# Nanobody edits against a Halolactibacillus HTH marR-type domain-containing protein

Target sequence: MVLYGHQVGQLSRTFKKVLNEQLQDSHLYAAQWGLVMFLYTEGPHTQKAIADYLKVEAPTLTRMVNRLNQEGWIQKEEGLDRRKRIIGLTDEAKEHYQAWKEISDKIEKKAIKGIAEEELAVFRQVAEKMIVNLDGDKRYGF

Starting nanobody (numbered sequentially, not by an antibody scheme): QVQLVESGGGLVQPGRSLRLSCAASGYDISRRVMAWYRQAPGKQRELVASIGIGGSTKYADSVKGRFTISRDNGKNTVYLQMNSLKPEDTAVYYCNVLLGKYWGQGTQVTVSS

Computed backbone of the complex, before any changes:
Amino acid sequence: MVLYGHQVGQLSRTFKKVLNEQLQDSHLYAAQWGLVMFLYTEGPHTQKAIADYLKVEAPTLTRMVNRLNQEGWIQKEEGLDRRKRIIGLTDEAKEHYQAWKEISDKIEKKAIKGIAEEELAVFRQVAEKMIVNLDGDKRYGF
Amino acid sequence: QVQLVESGGGLVQPGRSLRLSCAASGYDISRRVMAWYRQAPGKQRELVASIGIGGSTKYADSVKGRFTISRDNGKNTVYLQMNSLKPEDTAVYYCNVLLGKYWGQGTQVTVSS
Repeated sequence: MVLYGHQVGQLSRTFKKVLNEQLQDSHLYAAQWGLVMFLYTEGPHTQKAIADYLKVEAPTLTRMVNRLNQEGWIQKEEGLDRRKRIIGLTDEAKEHYQAWKEISDKIEKKAIKGIAEEELAVFRQVAEKMIVNLDGDKRYGF
Repeated sequence: QVQLVESGGGLVQPGRSLRLSCAASGYDISRRVMAWYRQAPGKQRELVASIGIGGSTKYADSVKGRFTISRDNGKNTVYLQMNSLKPEDTAVYYCNVLLGKYWGQGTQVTVSS
């Protein structure tokens, strides 16, 4: 019998393991990549919006933000909302982004090798529906 | 154009120390991830140490406690202090910047009695 939550957990951990191995010299962890990618593509956002997008609890996000700030990858944006709550990528992070993206893209291509585009589309739809069923409040990632 | 020039390699006896330097031109290394890799004959290139833009460092398990990566922003140079050298440390050592986008030519380190 297939336990979908267990199988999804195994998939997620496998992605993170492979990505961390490829990021070992980059001073970015796989767990942080989603946040960095979100800020690159969507621009500066509040911690609340980021936590909602990532589906993580506030303490977890706070730890991620602190680590990324200490490493120099993110900064609090000023002048938009009285000096806080808005987080964006630093110029240094934007300059390193392409290298992280290339690693991520290679891993994604490896993961989908031999899988039809129709199957991948169905997978994305099913995952989205499962999130909605379990959450009851908001849709994520779209 | 970005150029990375490694220096400080040589032949040394086991237990001795060497300090490698990587001088960068065309880039300000204070704002980039810098790393040292090494490649022994017949082996794949492996990470030795890296230093992040915020000053955090990472080391391969085989060199922890013996090697130290550091950076001098005034000289636009990154260093690898290698203490308690072992024959297993024999390799060509390379530095890189911007997560492997640019590489130096390498400097040979040979640890032998």

All structures and binding effects described here were predicted by computation, and none was measured experimentally.

## The binder loops near target Glu71 and Asp25

Round 1 applied Ile29Leu + Gly54Ser to the starting nanobody, and predicted binding was much weaker. Ile29, in CDR1, had made no lasting contact with the target, while Gly54, in CDR2, had formed a backbone-to-backbone hydrogen bond with target Glu71. Replacing glycine restricts a loop's backbone, but the variant could not be placed reliably on the target, so the cause was unclear. The starting design remained the template, the best design so far.

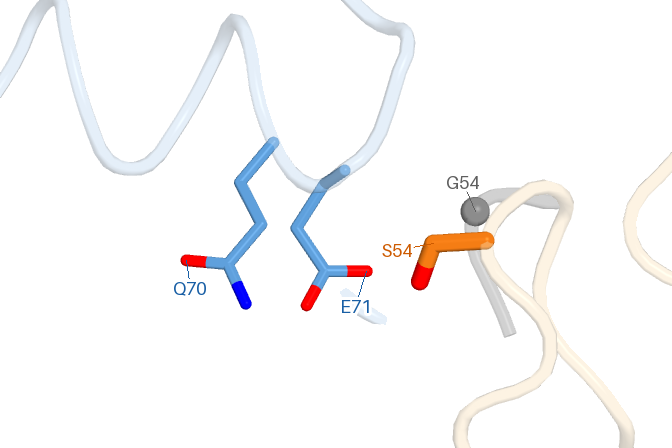
Gly54Ser is shown near target Gln70 and Glu71, with the old side chain gray, the new one orange and target residues blue in all close-ups. The close-ups each come from a single predicted structure, whose polar contacts are dashed; some don't hold up in repeat predictions, and the text doesn't count them.

In round 2, Ile29Leu + Gly54Ser + Gly100Arg was favored by the calculation, and all three edits entered the template. Leu29 stayed out of the interface, and Ser54 lay against target Glu71 and hydrogen-bonded to it. In CDR3, where Gly100 had made no lasting contact, Arg100 formed a salt bridge with target Asp25 and a hydrogen bond to the backbone of target Gln22, although neighboring Leu98 and Leu99 lost some packing. Only Gly100Arg separated this variant from that of round 1, so it accounted for the reversal, probably by anchoring CDR3 to an acidic patch.

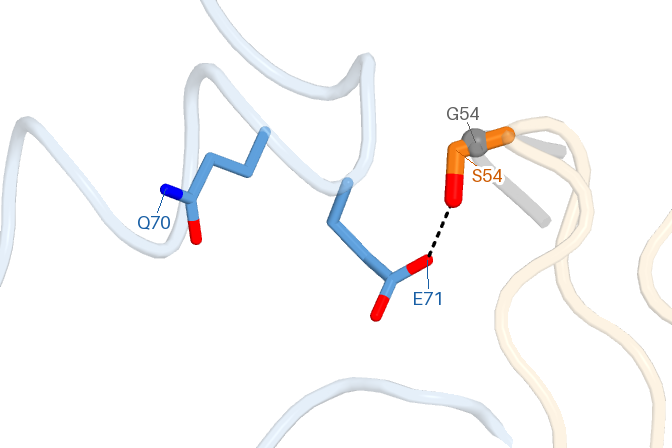
Gly54Ser is shown with target Gln70 and Glu71.

## CDR1 and CDR2 around target His27 and Trp73

Arg31Lys + Val33Pro + Ile53Pro, in round 3, was strongly disfavored by the calculation. In CDR1 of the template, Arg31 formed salt bridges with target Glu92 and Glu95, and Val33 sat against target Ser26, His27, Trp73 and His96, with a backbone hydrogen bond to His96. Ile53, in CDR2, rested on target Gly72, Trp73 and Glu92. Either proline could have distorted its loop, but no dependable complex emerged and the edits could not be told apart.

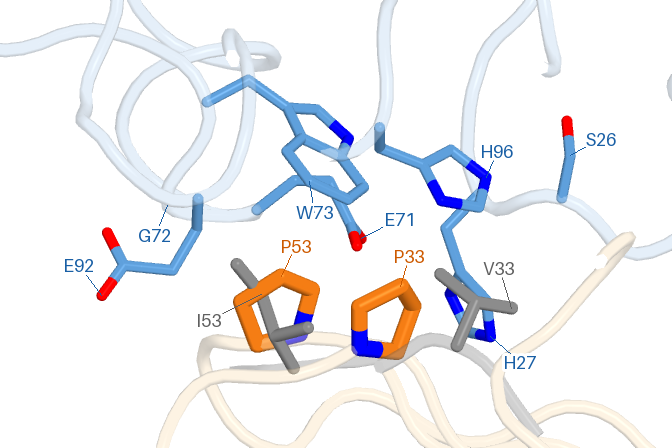
Val33Pro and Ile53Pro are shown among target residues including His27, Trp73, Glu92 and His96.

Round 4 tested Arg31Ala + Ser56Arg, for which predicted binding was far weaker. Alanine removed the charge that had paired with target Glu92 and Glu95. In CDR2, a long arginine replaced the small serine that had hydrogen-bonded to target His27 and Glu71. Lost charge pairing or crowding could have been responsible, but the binding mode was too uncertain to tell.

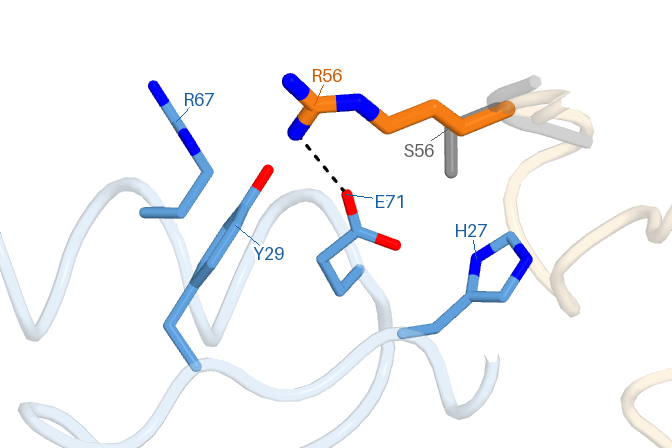
Ser56Arg is shown with target His27, Tyr29, Arg67 and Glu71.

With Val33Pro alone, in round 5, predicted binding was again much weaker, and no trustworthy complex formed. This edit was therefore enough by itself to produce a loss like that of round 3. Proline has no backbone amide hydrogen and constrains the chain, so it may have disrupted both the hydrogen bond to target His96 and the close fit against target His27 and Trp73.

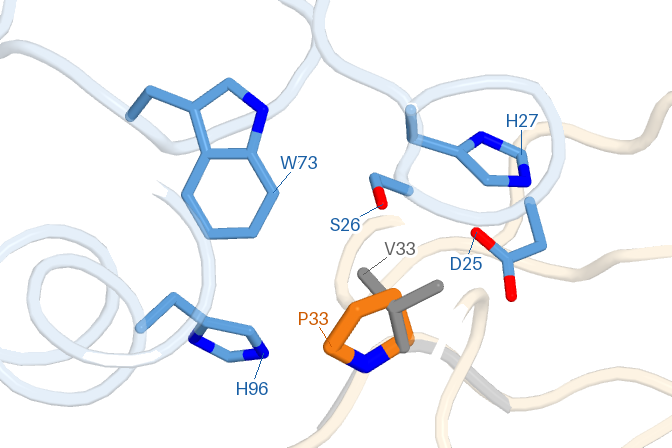
Val33Pro, laid onto the earlier design's pose, is shown with target Asp25, Ser26, His27, Trp73 and His96.

The calculation also strongly disfavored Arg31Lys + Ile53Pro in round 6, leaving the nanobody without a well-defined position even with Val33 intact. Lysine preserved the positive charge facing target Glu92 and Glu95, whereas proline removed the branched side chain covering target Gly72 and Trp73. Ile53Pro was the more drastic change chemically, though it was not tested alone.

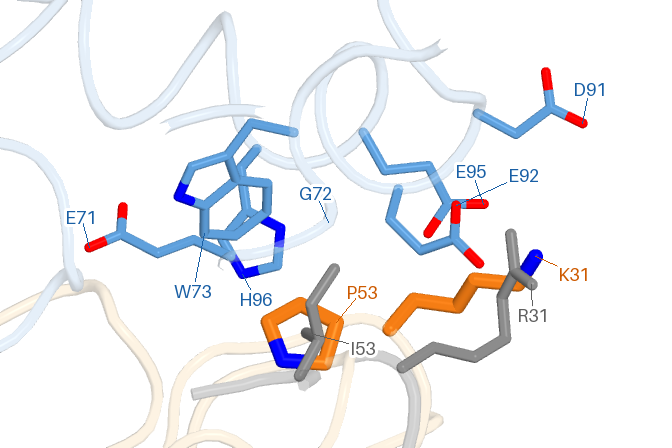
Arg31Lys and Ile53Pro are shown with target residues including Gly72, Trp73, Glu92 and Glu95.

Round 7 introduced Ser54Asp, and predicted binding became far weaker. The serine had touched and hydrogen-bonded to target Glu71, and the variant gave no reliable complex. Electrostatic repulsion was a plausible cause, since aspartate would place a negative charge beside that glutamate, where neutral glycine and serine had each been accommodated.

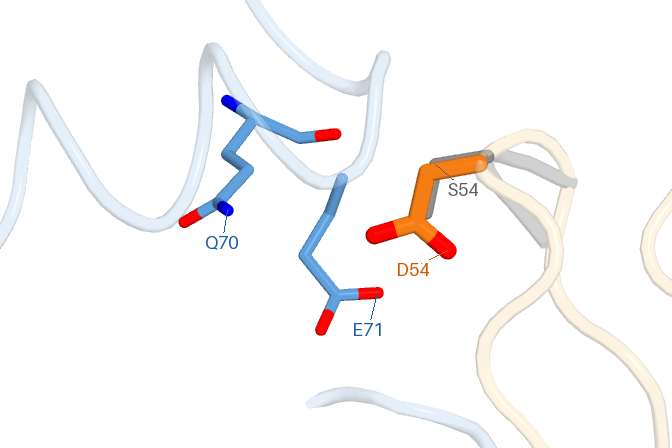
Ser54Asp is shown beside target Gln70 and Glu71.

In round 8, Val33Ile + Arg100Met was heavily disfavored by the calculation, and the template from round 2 stood. Isoleucine added a carbon where valine already lay close against target His27, Trp73 and His96. Methionine could reproduce neither the salt bridge of Arg100 to target Asp25 nor its hydrogen bond to the target Gln22 backbone. With the arrangement of the complex unresolved, crowding and the loss of a polar anchor both remained possible explanations.

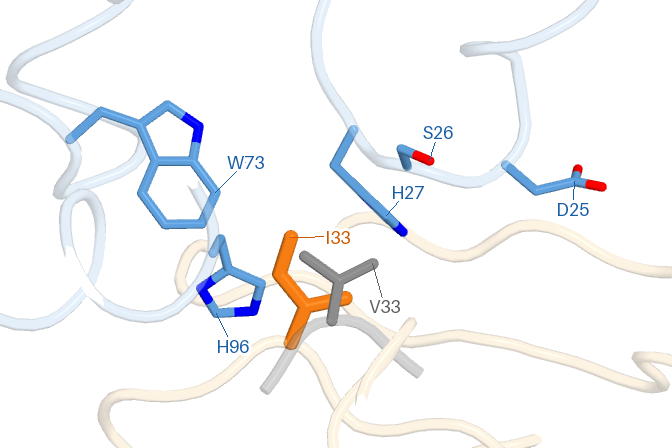
Val33Ile is shown with target Asp25, Ser26, His27, Trp73 and His96.

## CDR3 and the margins of CDR1 and CDR2

Predicted binding was stronger with Ile51Ala in round 9, and this variant became the template. Both isoleucine and alanine at this CDR2 position only grazed target His27. Nearby, the hydrogen bond from binder Ser54 shifted to the backbone of target Glu71. That suggested a small adjustment of the loop, but the contacts did not explain the gain.

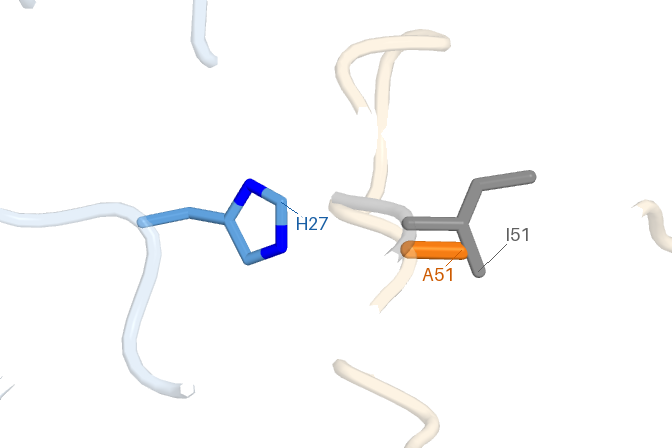
Ile51Ala is shown next to target His27.

Leu99Val + Arg100His left predicted binding essentially unchanged in round 10, and neither edit was kept. In this template, Leu99 of CDR3 lay against target Ser26, His96, Ala99 and Trp100, whereas the shorter valine reached only Ser26 and Ala99. His100 hydrogen-bonded to target Asp25 in place of the salt bridge and lost the link to Gln22. Elsewhere, binder Lys58 gained a hydrogen bond to the target Gln24 backbone, while framework Leu47 lost contact with that residue. A smaller hydrophobic residue followed by a polar partner for Asp25 thus appeared sufficient.

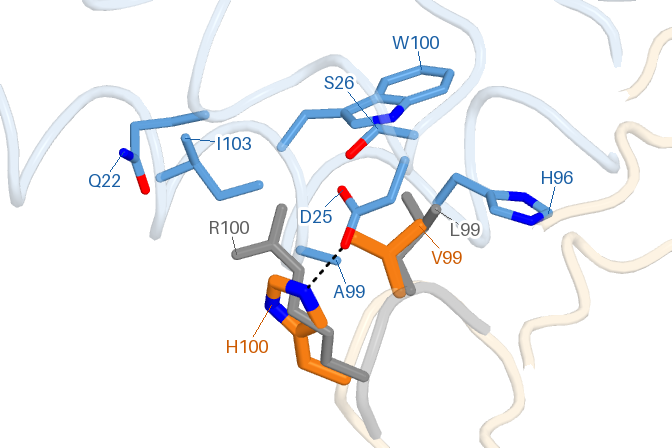
Leu99Val and Arg100His are shown with target residues including Gln22, Asp25, His96, Ala99 and Trp100.

Round 11 paired Arg31Lys + Met34Ser, which the calculation favored, and both edits were carried forward. Lys31 still leaned on target Glu92 but lacked the salt bridge arginine had made to it. Position 34, also in CDR1, had no persistent target contact as either residue. Binder Ser50 gained a hydrogen bond to the target Asp25 backbone, Leu99 gained packing on Asp25, and Ser54 returned to its earlier hydrogen bond with target Glu71. The benefit may have been indirect and could not be assigned to either edit. The tolerance of lysine here also cast more suspicion on Ile53Pro in round 6.

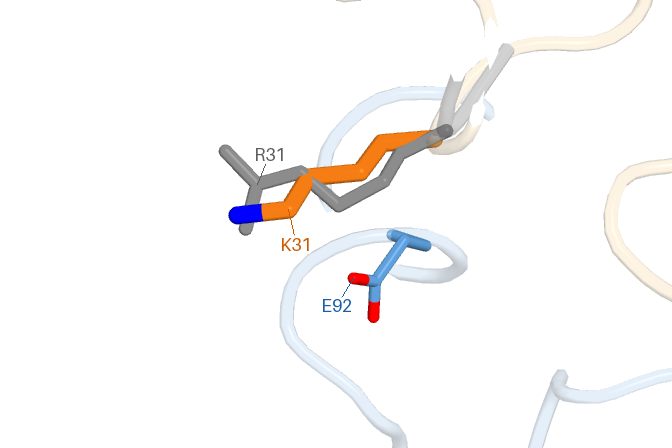
Arg31Lys is shown with target Glu92.

For Val33Lys + Ser56Thr, in round 12, predicted binding was much weaker and no credible complex was obtained. Lysine put a long, charged side chain where valine had nestled among the rings of target His27, Trp73 and His96. Threonine kept the hydroxyl group of Ser56, which had bonded to target His27 and Glu71, but added a methyl group. The edits were not separated, although the result agreed with earlier signs that position 33 tolerated little change.

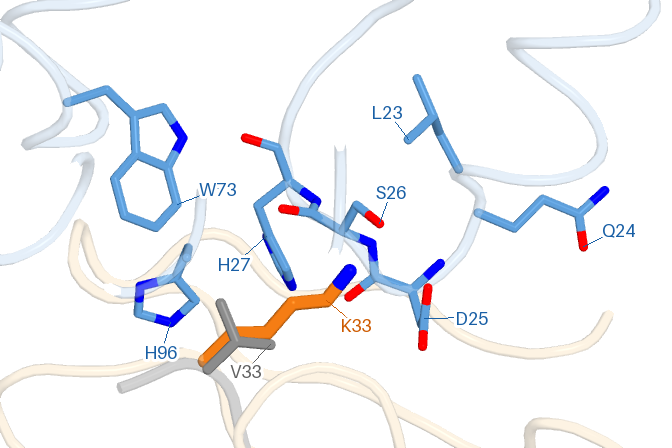
Val33Lys, laid onto the earlier design's pose, is shown with target residues including His27, Trp73 and His96.

Round 13 combined Tyr27Phe + Ala51Ile and gave stronger predicted binding, making it the new template. Binder Tyr27, in CDR1, had hydrogen-bonded to target Glu95, while phenylalanine, lacking the hydroxyl, made no lasting contact. The restored Ile51 again only brushed target His27, and binder Ser50 lost backbone-mediated hydrogen bonds to target Asp25 and His27. These contacts did not account for the improvement. Because the round reversed the edit favored in round 9, either Tyr27Phe supplied the gain or the preference at position 51 depended on its surroundings.

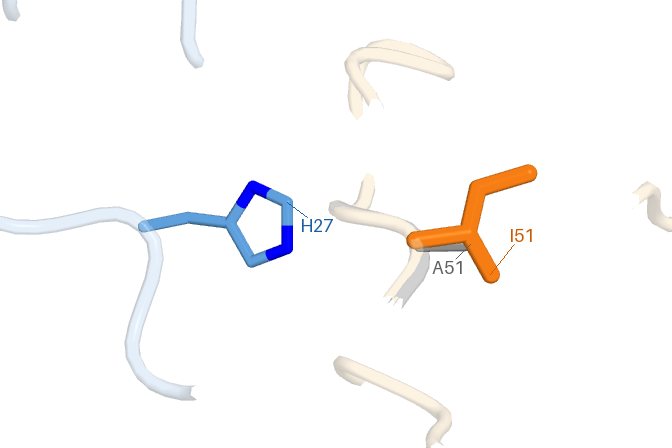
Ala51Ile is shown next to target His27.

## The surfaces around target Trp100 and Tyr29

Leu99Ala, in round 14, was disfavored by the calculation and was dropped. Leucine had spanned target Asp25, Ser26, His96, Ala99 and Trp100, whereas alanine made only glancing contact with Ser26, Ala99 and Trp100. Binder Val33 also lost its packing on target His27, and new contacts from Ile53 to target Glu71 and from Arg100 to target Asp25 did not compensate. Given that valine had been tolerated in round 10, alanine was probably too small to cover this partly hydrophobic surface.

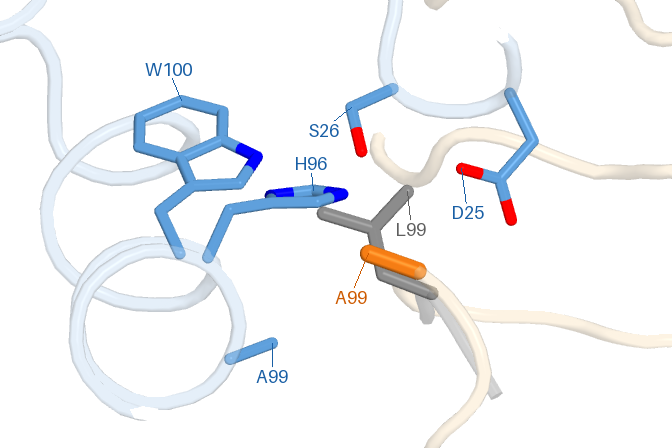
Leu99Ala is shown with target Asp25, Ser26, His96, Ala99 and Trp100.

In round 15, Lys58Arg made no appreciable difference to predicted binding, and the template was retained. Lys58, in CDR2, had rested on target His27. Arginine kept that contact, extended to target Tyr29 and hydrogen-bonded to the backbone of target Leu23 and Gln24. The added bonds may merely have repaid the cost of ordering a flexible side chain and displacing water.

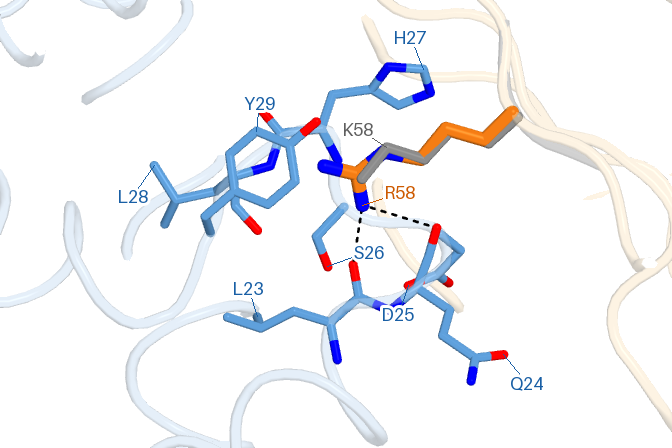
Lys58Arg is shown with target residues including Leu23, Gln24, His27 and Tyr29.

## The interface as a whole

The best design came from round 13 and carried Tyr27Phe + Ile29Leu + Arg31Lys + Met34Ser + Gly54Ser + Gly100Arg relative to the start. Its predicted binding was much stronger than that of the starting nanobody, and its interface was modelled with confidence.

Final nanobody: QVQLVESGGGLVQPGRSLRLSCAASGFDLSKRVSAWYRQAPGKQRELVASIGISGSTKYADSVKGRFTISRDNGKNTVYLQMNSLKPEDTAVYYCNVLLRKYWGQGTQVTVSS

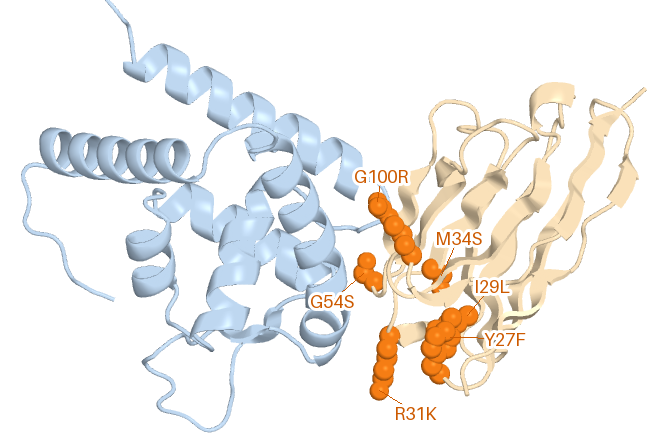
The final complex is shown with the target pale blue, the binder pale orange and side chains that differ from the start as orange spheres.

The predictions favored a hydrophobic center, with binder Val33 against target His27, Trp73 and His96, Ile53 on target Gly72 and Trp73, and a side chain larger than alanine at binder position 99, preferably leucine. Around it, they favored a polar partner for target Asp25 at binder position 100, with arginine retained and histidine tolerated, and small neutral residues at binder positions 54 and 56 beside target Glu71. Lysine or arginine suited binder positions 31 and 58. Binder Arg32, Tyr37, Leu47, Ser50, Gly52 and Leu98 also supported the modelled interface but were never varied.

The calculation most clearly disfavored proline at binder position 33, aspartate at 54 and alanine at 99. Larger residues at 33 or 56, proline at 53, alanine at 31 and methionine at 100 also warranted caution, although they appeared only in disfavored combinations.